# Designing an antibody Fv against a MaoC-like protein

The target, a MaoC-like domain-containing protein from a Candidatus Lokiarchaeota archaeon: MNETSFKVENLTVGQELPSYSVKVESKIYRRYNRLIREINPIHLNKSYAQKLGFENIVVAGNFLFTFIPKWILDWIPIPSALKKATVYFENPVYPDEEIIHKGTIQEIEELSGQIKVICEYHVEKGDGTPTSKGKIILNFKK

The starting antibody, heavy and light variable domains: VH: EVQLVESGGGLVQPGGSLRLSCAASGFSLSVYVMHWVRQAPGKGLEWVAAINPRRGTTYYADSVKGRFTISADTSKNTAYLQMNSLRAEDTAVYYCSRPQGKFTLGVWGQGTLVTVSS VL: DIQMTQSPSSLSASVGDRVTITCRASQDIFDYLAWYQQKPGKAPKLLIYSTSSRPSGVPSRFSGSRSGTDFTLTISSLQPEDFATYYCQQGYDIPGTFGQGTKVEIK

Backbone model:
Amino acid sequence: MNETSFKVENLTVGQELPSYSVKVESKIYRRYNRLIREINPIHLNKSYAQKLGFENIVVAGNFLFTFIPKWILDWIPIPSALKKATVYFENPVYPDEEIIHKGTIQEIEELSGQIKVICEYHVEKGDGTPTSKGKIILNFKK
Amino acid sequence: EVQLVESGGGLVQPGGSLRLSCAASGFSLSVYVMHWVRQAPGKGLEWVAAINPRRGTTYYADSVKGRFTISADTSKNTAYLQMNSLRAEDTAVYYCSRPQGKFTLGVWGQGTLVTVSS
Amino acid sequence: DIQMTQSPSSLSASVGDRVTITCRASQDIFDYLAWYQQKPGKAPKLLIYSTSSRPSGVPSRFSGSRSGTDFTLTISSLQPEDFATYYCQQGYDIPGTFGQGTKVEIK
């Protein structure tokens, strides 16, 4: 790739974002848990999580949320444009599962020399099970 | 204010053609994926077609594919639906609509009636 | 195509009643579900998007919720201006299919 040409004027309300798939690798998640000194047994102990009705340890929401900036920056390589992202988790994600991020531009507003883009998104497992949803707010200078 | 106004409906015989127009005001049509939705008399809503004006990408319901062509002229701020080989089951009020997000249709015109009858 | 099964097909209720309309998707559509109100001779009007969000100007008596693939529109206290036909629509995949509608009549 020699050049990435992004133009905010090419965005359209109703347009889909490029999808973003990632495997939640156990090795990386265990390293994350060590770095943040995770103590909640639902994220560490399979037997404990299984007693609560889960298939395996549950990957922490904060870890899963770190994929949102990666997804958006792969699409739009302008870090300052990403102003806000929200998340609401619906179903657990387990280690070594693949998750897929999908989004759509919901709104484009021009305000005082700024262009605000609101995207809605969801995340699903490879089998289509919903895992989370939220909104992404981007701002661009004119 | 944001408005959509459909026109071009009327009475046509089976096998005939009509071209519907959807004039947009208060916003740039080029910024939105534009949709057509129809409603047969006394029946529910049926999605018909969509266009992304900047990419030129078009989408059609199976019931109209090959017979209808959606287009847009951004310089006139207007979307069009060219309807060919019309059938009795195409009789409906045709609405154009502007989305809010994925298939969420936030702004609607008042519709234009197409009647296909001998 | 994703089928949207709406129930009931019609109902009668009095002013002040709590009214509930349901819509079931034939597969998971996440929160990509909208509700529309349509009065006779008029275009549909968006009432609820993304399952539970209200556009500006829609009264707070209208609310939406989801349980799995079952979606509910609730009118907490029915008003005379609420008699209309209500449609759900999935926005997850093409074609963006509608439910068959629910006619709400005021007694």
């Amino acid at each position: 790739m020699n050049e990435t040409s992004f133009k905010v004027e090419n965005l359209t309300v109703g347009q889909e974002l490029p999808s973003y798939s990632v495997k939640v690798e156990s090795k990386i998640y265990r390293r994350y848990n060590r770095l943040i000194r995770e103590i909640n047994p639902i994220h560490l102990n399979k037997s404990y999580a299984q007693k609560l009705g889960f298939e395996n340890i549950v990957v922490a929401g904060n870890f899963l949320f770190t994929f949102i900036p990666k997804w958006i920056l792969d699409w739009i390589p302008i870090p300052s444009a990403l102003k806000k992202a929200t998340v609401y988790f619906e179903n657990p994600v387990y280690p070594d599962e693949e998750i897929i991020h999908k989004g759509t531009i919901q709104e484009i507003e021009e305000l005082s020399g700024q262009i605000k883009v609101i995207c809605e998104y969801h995340v699903e497992k490879g089998d289509g099970t919903p895992t989370s949803k939220g909104k992404i707010i981007l701002n661009f200078k004119k | 204010e944001v408005q959509l106004v459909e026109s071009g409906g009327g009475l046509v015989q089976p096998g005939g053609s009509l071209r519907l127009s959807c004039a947009a005001s208060g916003f740039s049509l080029s910024v939105y994926v534009m949709h057509w939705v129809r409603q047969a008399p006394g029946k529910g809503l049926e999605w018909v077609a969509a266009i992304n004006p900047r990419r030129g990408t078009t989408y059609y319901a199976d019931s109209v594919k090959g017979r209808f062509t959606i287009s847009a002229d951004t310089s006139k701020n207007t979307a069009y639906l060219q309807m060919n080989s019309l059938r009795a089951e195409d009789t409906a009020v045709y609405y154009c609509s502007r989305p809010q997000g994925k298939f969420t249709l936030g702004v609607w015109g008042q519709g234009t009636l197409v009647t296909v009858s001998s | 195509d994703i089928q949207m099964t709406q129930s009931p097909s019609s109902l009668s209720a009095s002013v002040g009643d709590r009214v509930t309309i349901t819509c079931r998707a034939s597969q998971d559509i996440f929160d990509y579900l909208a509700w529309y109100q349509q009065k006779p001779g008029k275009a549909p009007k968006l009432l609820i998007y993304s399952t539970s969000s209200r556009p500006s100007g829609v009264p707070s008596r209208f609310s939406g919720s989801r349980s799995g693939t079952d979606f509910t529109l609730t009118i907490s206290s029915l008003q005379p201006e609420d008699f209309a036909t209500y449609y759900c629509q999935q926005g997850y995949d093409i074609p963006g299919t509608f439910g068959q509608g629910t006619k709400v009549e005021i007694k």

The site includes a helical turn at target Val8 to Asn10, a loop from Leu11 to Gly14, and neighbouring strands rich in glutamate. The heavy chain starts against the turn and loop, and the light chain around target Glu120, His122 and Lys133. Numbering is sequential along each chain. All structures and changes in binding here are computed, not measured.

## Trial 1: heavy Y32Q and light F30G

Heavy Tyr32 rests against target Val13, and light Phe30 against target His122, Glu124 and Pro130. Is replacing both predicted to be enhancing, neutral or detrimental?

Prediction: Strongly detrimental.

No reliable pose emerges. Losing two aromatic rings probably costs packing surface, though the blame cannot be divided between them.

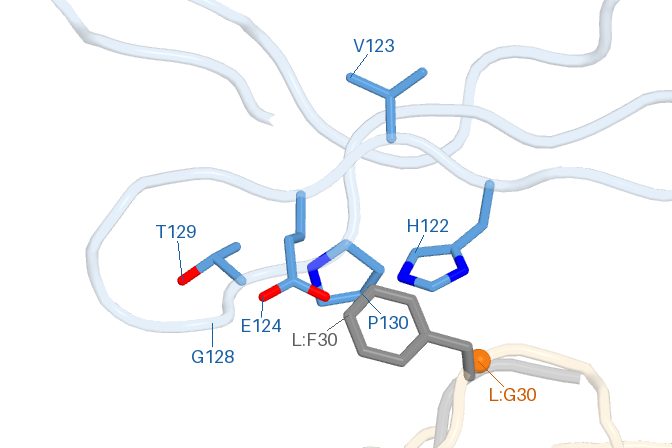
Light F30G overlaid on the earlier pose near target His122, Glu124 and Pro130, with the old side chain gray, the new orange and the target blue. The close-ups each come from a single predicted structure, whose polar contacts are dashed; the text goes by what most predictions agree on, which may be fewer bonds.

## Trial 2: heavy V31G and light Y32L

Heavy Val31 makes a backbone hydrogen bond with target Val13. Light Tyr32 touches target Glu120 and hydrogen-bonds to His122. Is this variant expected to beat the running best?

Prediction: No, it is a poorer binder.

Its placement is uncertain. Glycine may loosen the heavy loop, and leucine's side chain cannot hydrogen-bond.

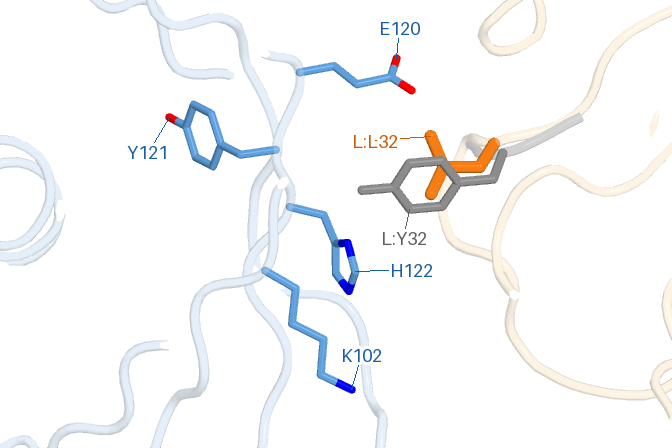
Light Y32L overlaid on the earlier pose near target Glu120 and His122.

## Trial 3: heavy K102Y and light S50R

Heavy Lys102 touches target Thr104 and forms a salt bridge with Glu16. Light Ser50 hydrogen-bonds to target Glu120. A colleague expects these mutations to weaken binding: do you agree?

Prediction: Yes, it binds far more weakly.

The complex cannot be modelled with confidence. Tyrosine gives up the salt bridge, and arginine may be too bulky for serine's place.

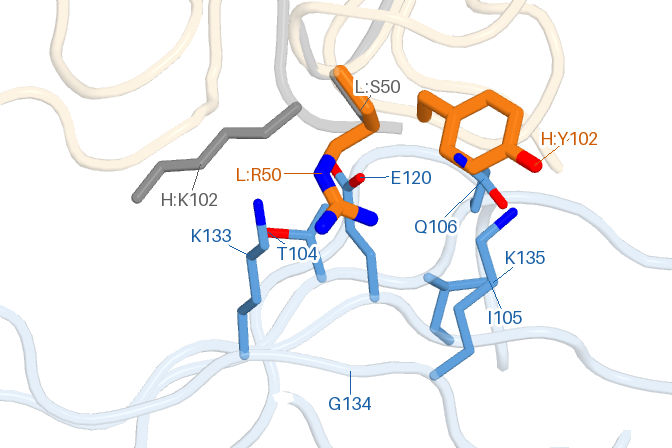
Heavy K102Y and light S50R overlaid on the earlier pose near target Thr104, Glu120 and Lys133.

## Trial 4: heavy N52K and light Y92D

Heavy Asn52 lies against target Thr12. Light Tyr92 leans on target His122 and hydrogen-bonds to Glu124. How would you classify the predicted effect on affinity?

Prediction: Highly detrimental.

No dependable structure results. Aspartate may be repelled by target Glu124, and lysine may crowd Thr12.

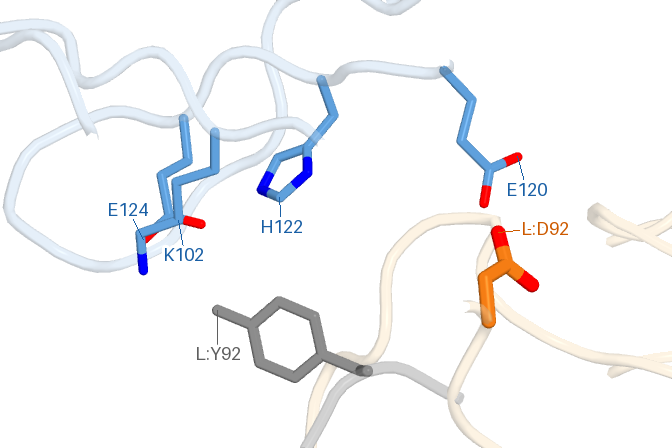
Light Y92D overlaid on the earlier pose near target His122 and Glu124.

## Trial 5: heavy R54K and light Y32F

Heavy Arg54 hydrogen-bonds to the backbone of target Glu9 and Leu11 and touches Asn10. Light Tyr32 hydrogen-bonds to target His122. Do these conservative mutations give a better predicted binder?

Prediction: No, a much poorer one.

The pose is unresolved. Lysine may not reproduce arginine's backbone bonds, and phenylalanine lacks tyrosine's hydroxyl.

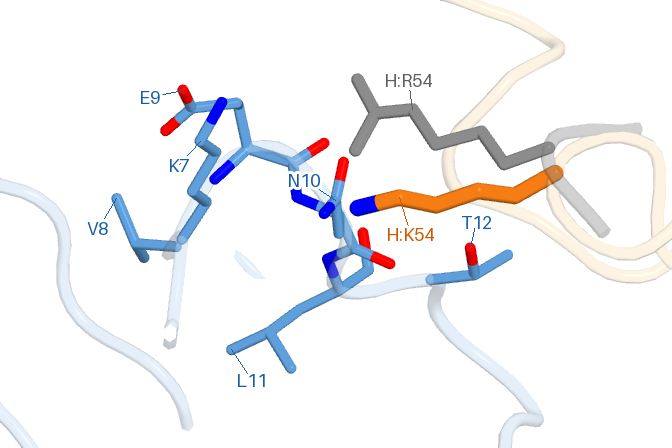
Heavy R54K overlaid on the earlier pose near target Glu9, Asn10 and Leu11.

## Trial 6: heavy R54K and light Y32D

Lysine again replaces heavy Arg54 at the target's turn, while aspartate replaces light Tyr32 beside target Glu120 and His122. Is this variant expected to bind more poorly than the running best?

Prediction: Yes, by a wide margin.

Again the placement is unreliable. Aspartate near a glutamate is a plausible liability. Heavy R54K is also suspect, but it is never tested alone.

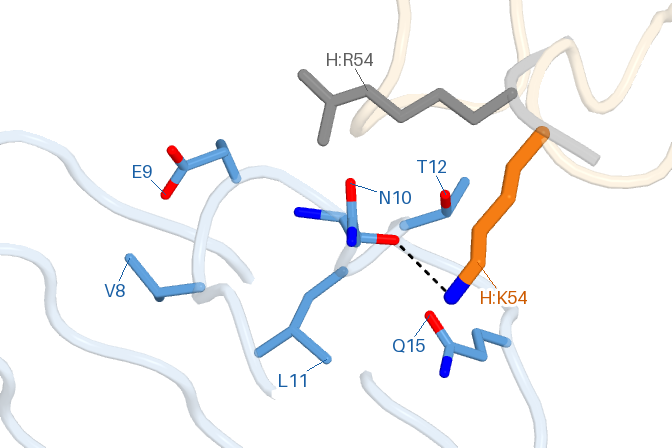
Heavy R54K near target Glu9, Asn10, Leu11 and Thr12.

## Trial 7: heavy S28T and heavy R54N

Heavy Ser28 has no lasting target contact, while heavy Arg54 bonds to the backbone of target Glu9 and Leu11. Is the predicted effect enhancing, neutral or detrimental?

Prediction: Enhancing, and this becomes the running best.

Heavy Asn54 sits against target Asn10, bonding to its backbone and to Thr12. A short amide may suit this turn better than a long charged chain. Heavy Thr28 makes no steady contact, but an indirect contribution remains possible.

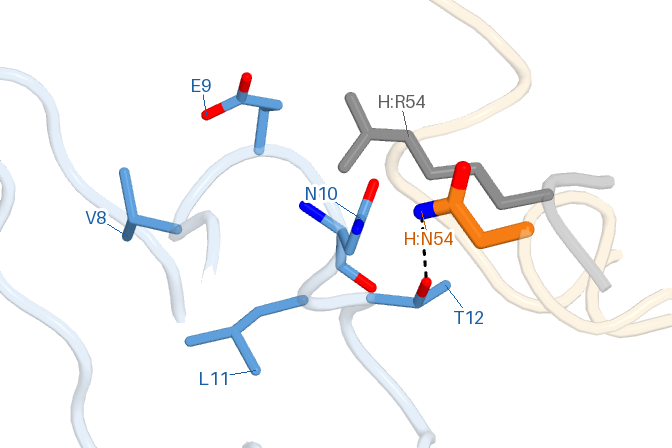
Heavy R54N near target Asn10 and Thr12.

## Trial 8: heavy Y32L and heavy V33Y

Heavy Tyr32 touches target Val13. Heavy Val33 bonds to that residue backbone to backbone and rests on target Gly14. Would you expect an improvement on the running best?

Prediction: No, binding is far poorer.

No trustworthy pose is found. Tyrosine may be too large for such a close approach to the target's loop, while leucine loses the neighbouring ring.

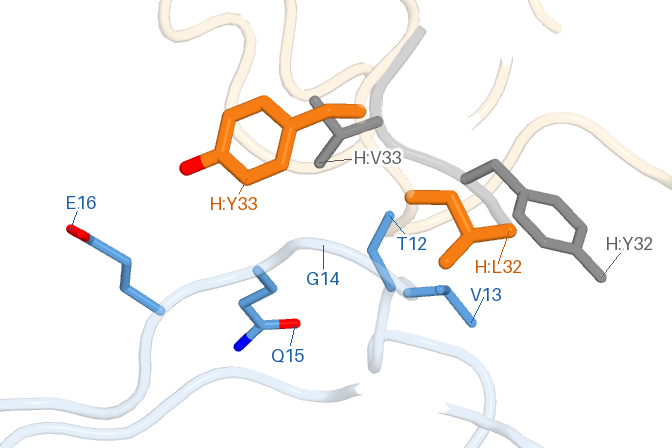
Heavy Y32L and V33Y overlaid on the earlier pose near target Val13 and Gly14.

## Trial 9: heavy K102V and light D31Y

Heavy Lys102 forms a salt bridge with target Glu16, and light Asp31 forms one with target Lys133. Is a colleague justified in predicting weaker binding?

Prediction: Yes, much weaker.

The model gives no firm placement. Neither replacement is charged, so losing both bridges is a likely cause.

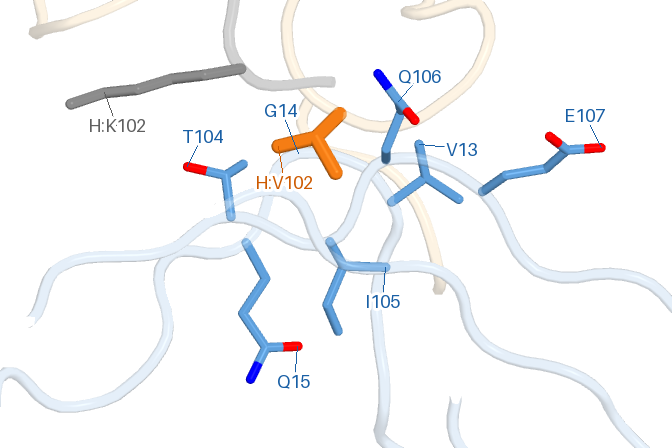
Heavy K102V overlaid on the earlier pose near target Thr104 and Gln106.

## Trial 10: heavy V31F and heavy G101K

Heavy Val31 and Gly101 make backbone hydrogen bonds with target Val13 and Gln106, respectively. How would you classify the predicted effect of enlarging both?

Prediction: Enhancing, so both mutations join the running best.

Heavy Phe31 keeps the Val13 bond and nestles against target Glu9, Ile108, Glu110 and Ile115. Heavy Lys101 only grazes target Gln106. Covering the two isoleucines plausibly explains the gain, although neither mutation is isolated.

The pose also shifts. Heavy Thr28 now bonds to target Glu110, and heavy Ser30 to the backbone of target Glu9. Heavy Val33 lets go of target Val13 and Gly14, and heavy Asn52 loses a bond to target Thr12.

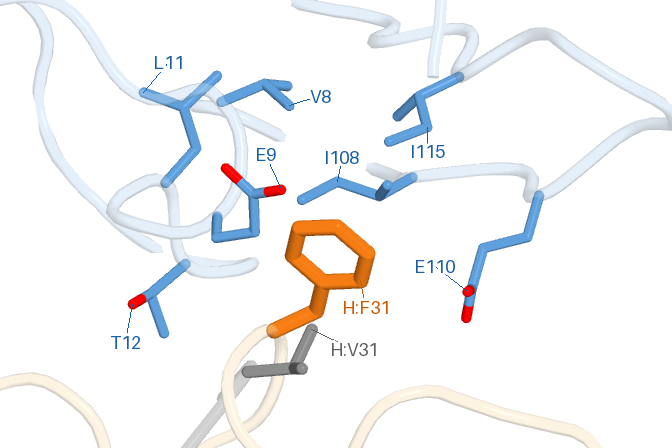
Heavy V31F near target Glu9, Ile108, Glu110 and Ile115.

## Trial 11: heavy K102R and light F30S

In the current pose, neither heavy Lys102 nor light Phe30 touches the target consistently. Is this variant a better predicted binder?

Prediction: No, it is a poorer one.

Neither replacement makes a steady contact, so the contacts do not explain the loss.

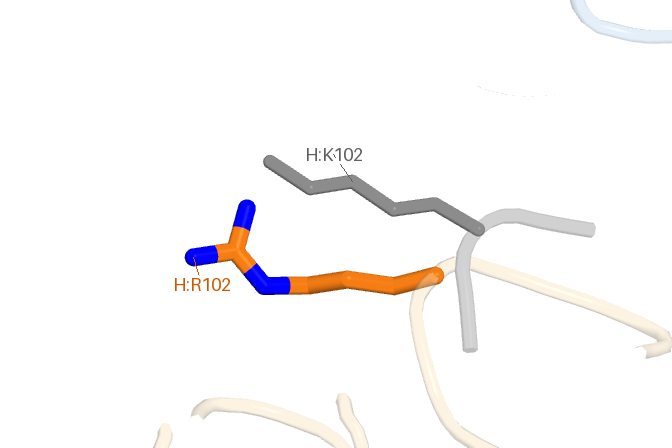
Heavy K102R, with no target residue close enough to draw.

## Trial 12: heavy R55T and light R54L

Heavy Arg55 just brushes target Gln15, and light Arg54 makes no lasting contact. Is removing both charges expected to weaken binding?

Prediction: No, binding is comparable, and the running best is unchanged.

Neither new residue engages the target, though heavy Lys101 now touches target Glu107. Both positions appear peripheral.

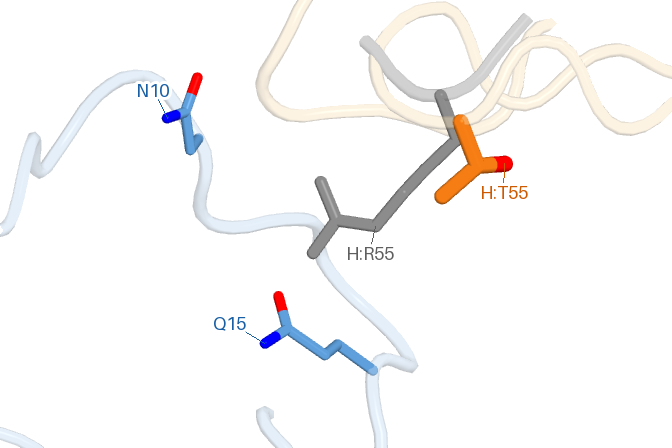
Heavy R55T near target Asn10 and Gln15.

## Trial 13: heavy F31R and heavy K101R

Heavy Phe31 covers target Ile108 and Ile115, between Glu9 and Glu110. Heavy Lys101 lightly touches target Gln106. Are two arginines predicted to be enhancing, neutral or detrimental?

Prediction: Strongly detrimental.

Heavy Arg31 forms a salt bridge with target Glu110, bonds to the backbone of Val8, Leu11 and Val13, and touches Ile108 but not Ile115. Heavy Arg101 pairs with target Glu120. The pose shifts, restoring the earlier contacts of heavy Val33 and Asn52 but breaking those of heavy Thr28 and Ser30. The new salt bridges apparently cannot repay the lost bonds and aromatic packing.

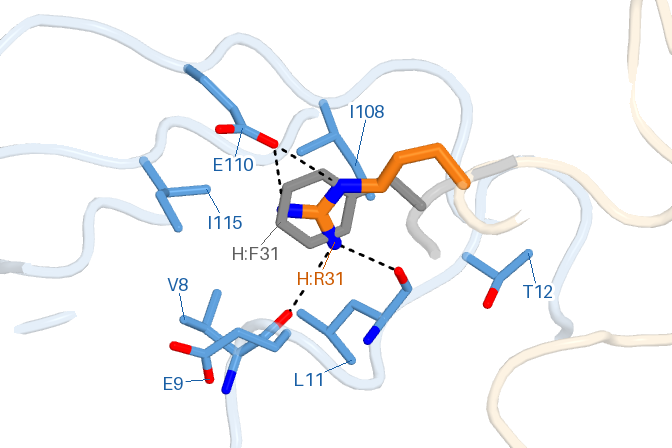
Heavy F31R near target Val8, Leu11, Ile108 and Glu110.

## Trial 14: heavy F27D and heavy Y32R

Heavy Phe27 grazes target Glu110, and heavy Tyr32 rests on target Val13. Should this variant outperform the running best in the model?

Prediction: No, it falls far behind.

Its pose is uncertain. Aspartate may repel target Glu110 or unsettle its own loop, and arginine is probably a poor partner for valine.

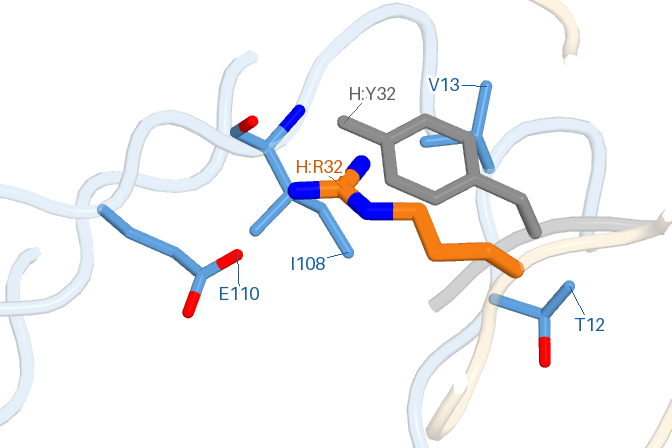
Heavy Y32R overlaid on the earlier pose near target Val13, Ile108 and Glu110.

## Trial 15: heavy L29F and heavy K102R

Neither heavy Leu29 nor heavy Lys102 has a persistent target contact. A colleague predicts poorer binding: would you?

Prediction: No, it binds more strongly and becomes the running best.

Heavy Arg102 makes a backbone hydrogen bond with target Gln106, and light Tyr32 also bonds to that residue. Heavy Lys101 meets target Glu107, and heavy Phe103 meets target Gly14. Heavy Phe29 makes no steady contact but may reshape its loop. Heavy K102R also appears in the weaker variant of trial 11, so its effect may depend on the accompanying mutation.

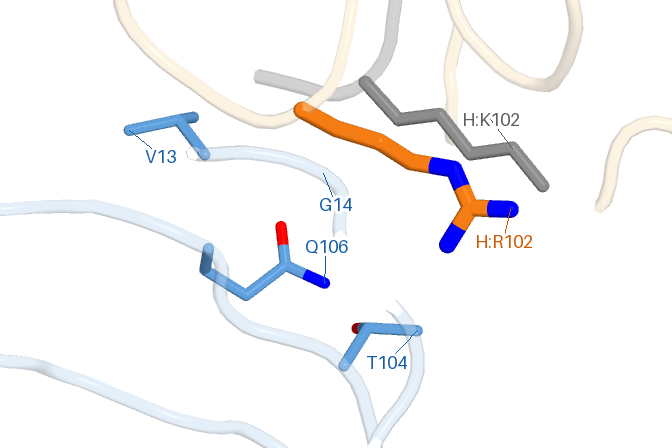
Heavy K102R near target Gly14, Thr104 and Gln106.

## The resulting design

The best design overall: VH: EVQLVESGGGLVQPGGSLRLSCAASGFTFSFYVMHWVRQAPGKGLEWVAAINPNRGTTYYADSVKGRFTISADTSKNTAYLQMNSLRAEDTAVYYCSRPQKRFTLGVWGQGTLVTVSS VL: DIQMTQSPSSLSASVGDRVTITCRASQDIFDYLAWYQQKPGKAPKLLIYSTSSRPSGVPSRFSGSRSGTDFTLTISSLQPEDFATYYCQQGYDIPGTFGQGTKVEIK

It carries heavy S28T, L29F, V31F, R54N, G101K and K102R. It is predicted to bind far better than the start, with a confidently modelled interface.

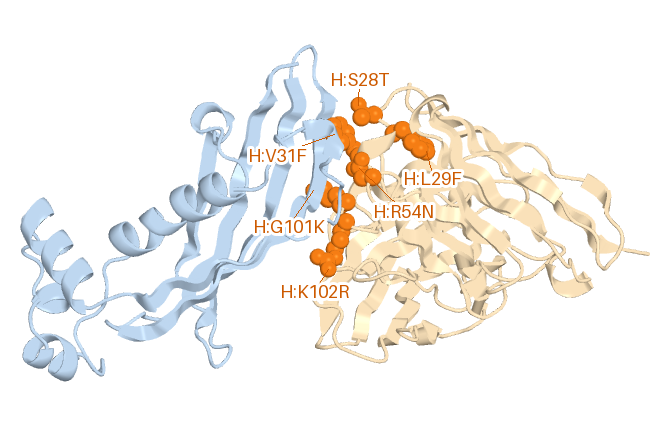
The final complex, with the target pale blue, the binder pale orange and the mutated side chains as orange spheres.

## What this target wants from a binder

The predictions favor an interface led by the heavy chain, with an aromatic ring at heavy Phe31 over target Ile108 and Ile115. Beside it, heavy Tyr32 touches target Val13 and bonds to the backbone of Ile108. Small polar residues suit the edges: heavy Thr28 at target Glu110, heavy Ser30 at target Glu9, and heavy Asn54 at target Glu9, Asn10 and Thr12.

Along the strand, the favored design pairs the positive charge of heavy Lys101 with target Glu107. The backbone of heavy Arg102 and the tyrosine at light 32 hold target Gln106, while heavy Phe103 covers target Gly14.

Since every mutation comes with a partner, the warnings are tentative. The predictions disfavor replacing either Tyr32, putting glycine or arginine at heavy 31 or lysine at heavy 54, and placing aspartates near target glutamates. Although the site is acidic, extra salt bridges do not appear to substitute for close hydrophobic packing.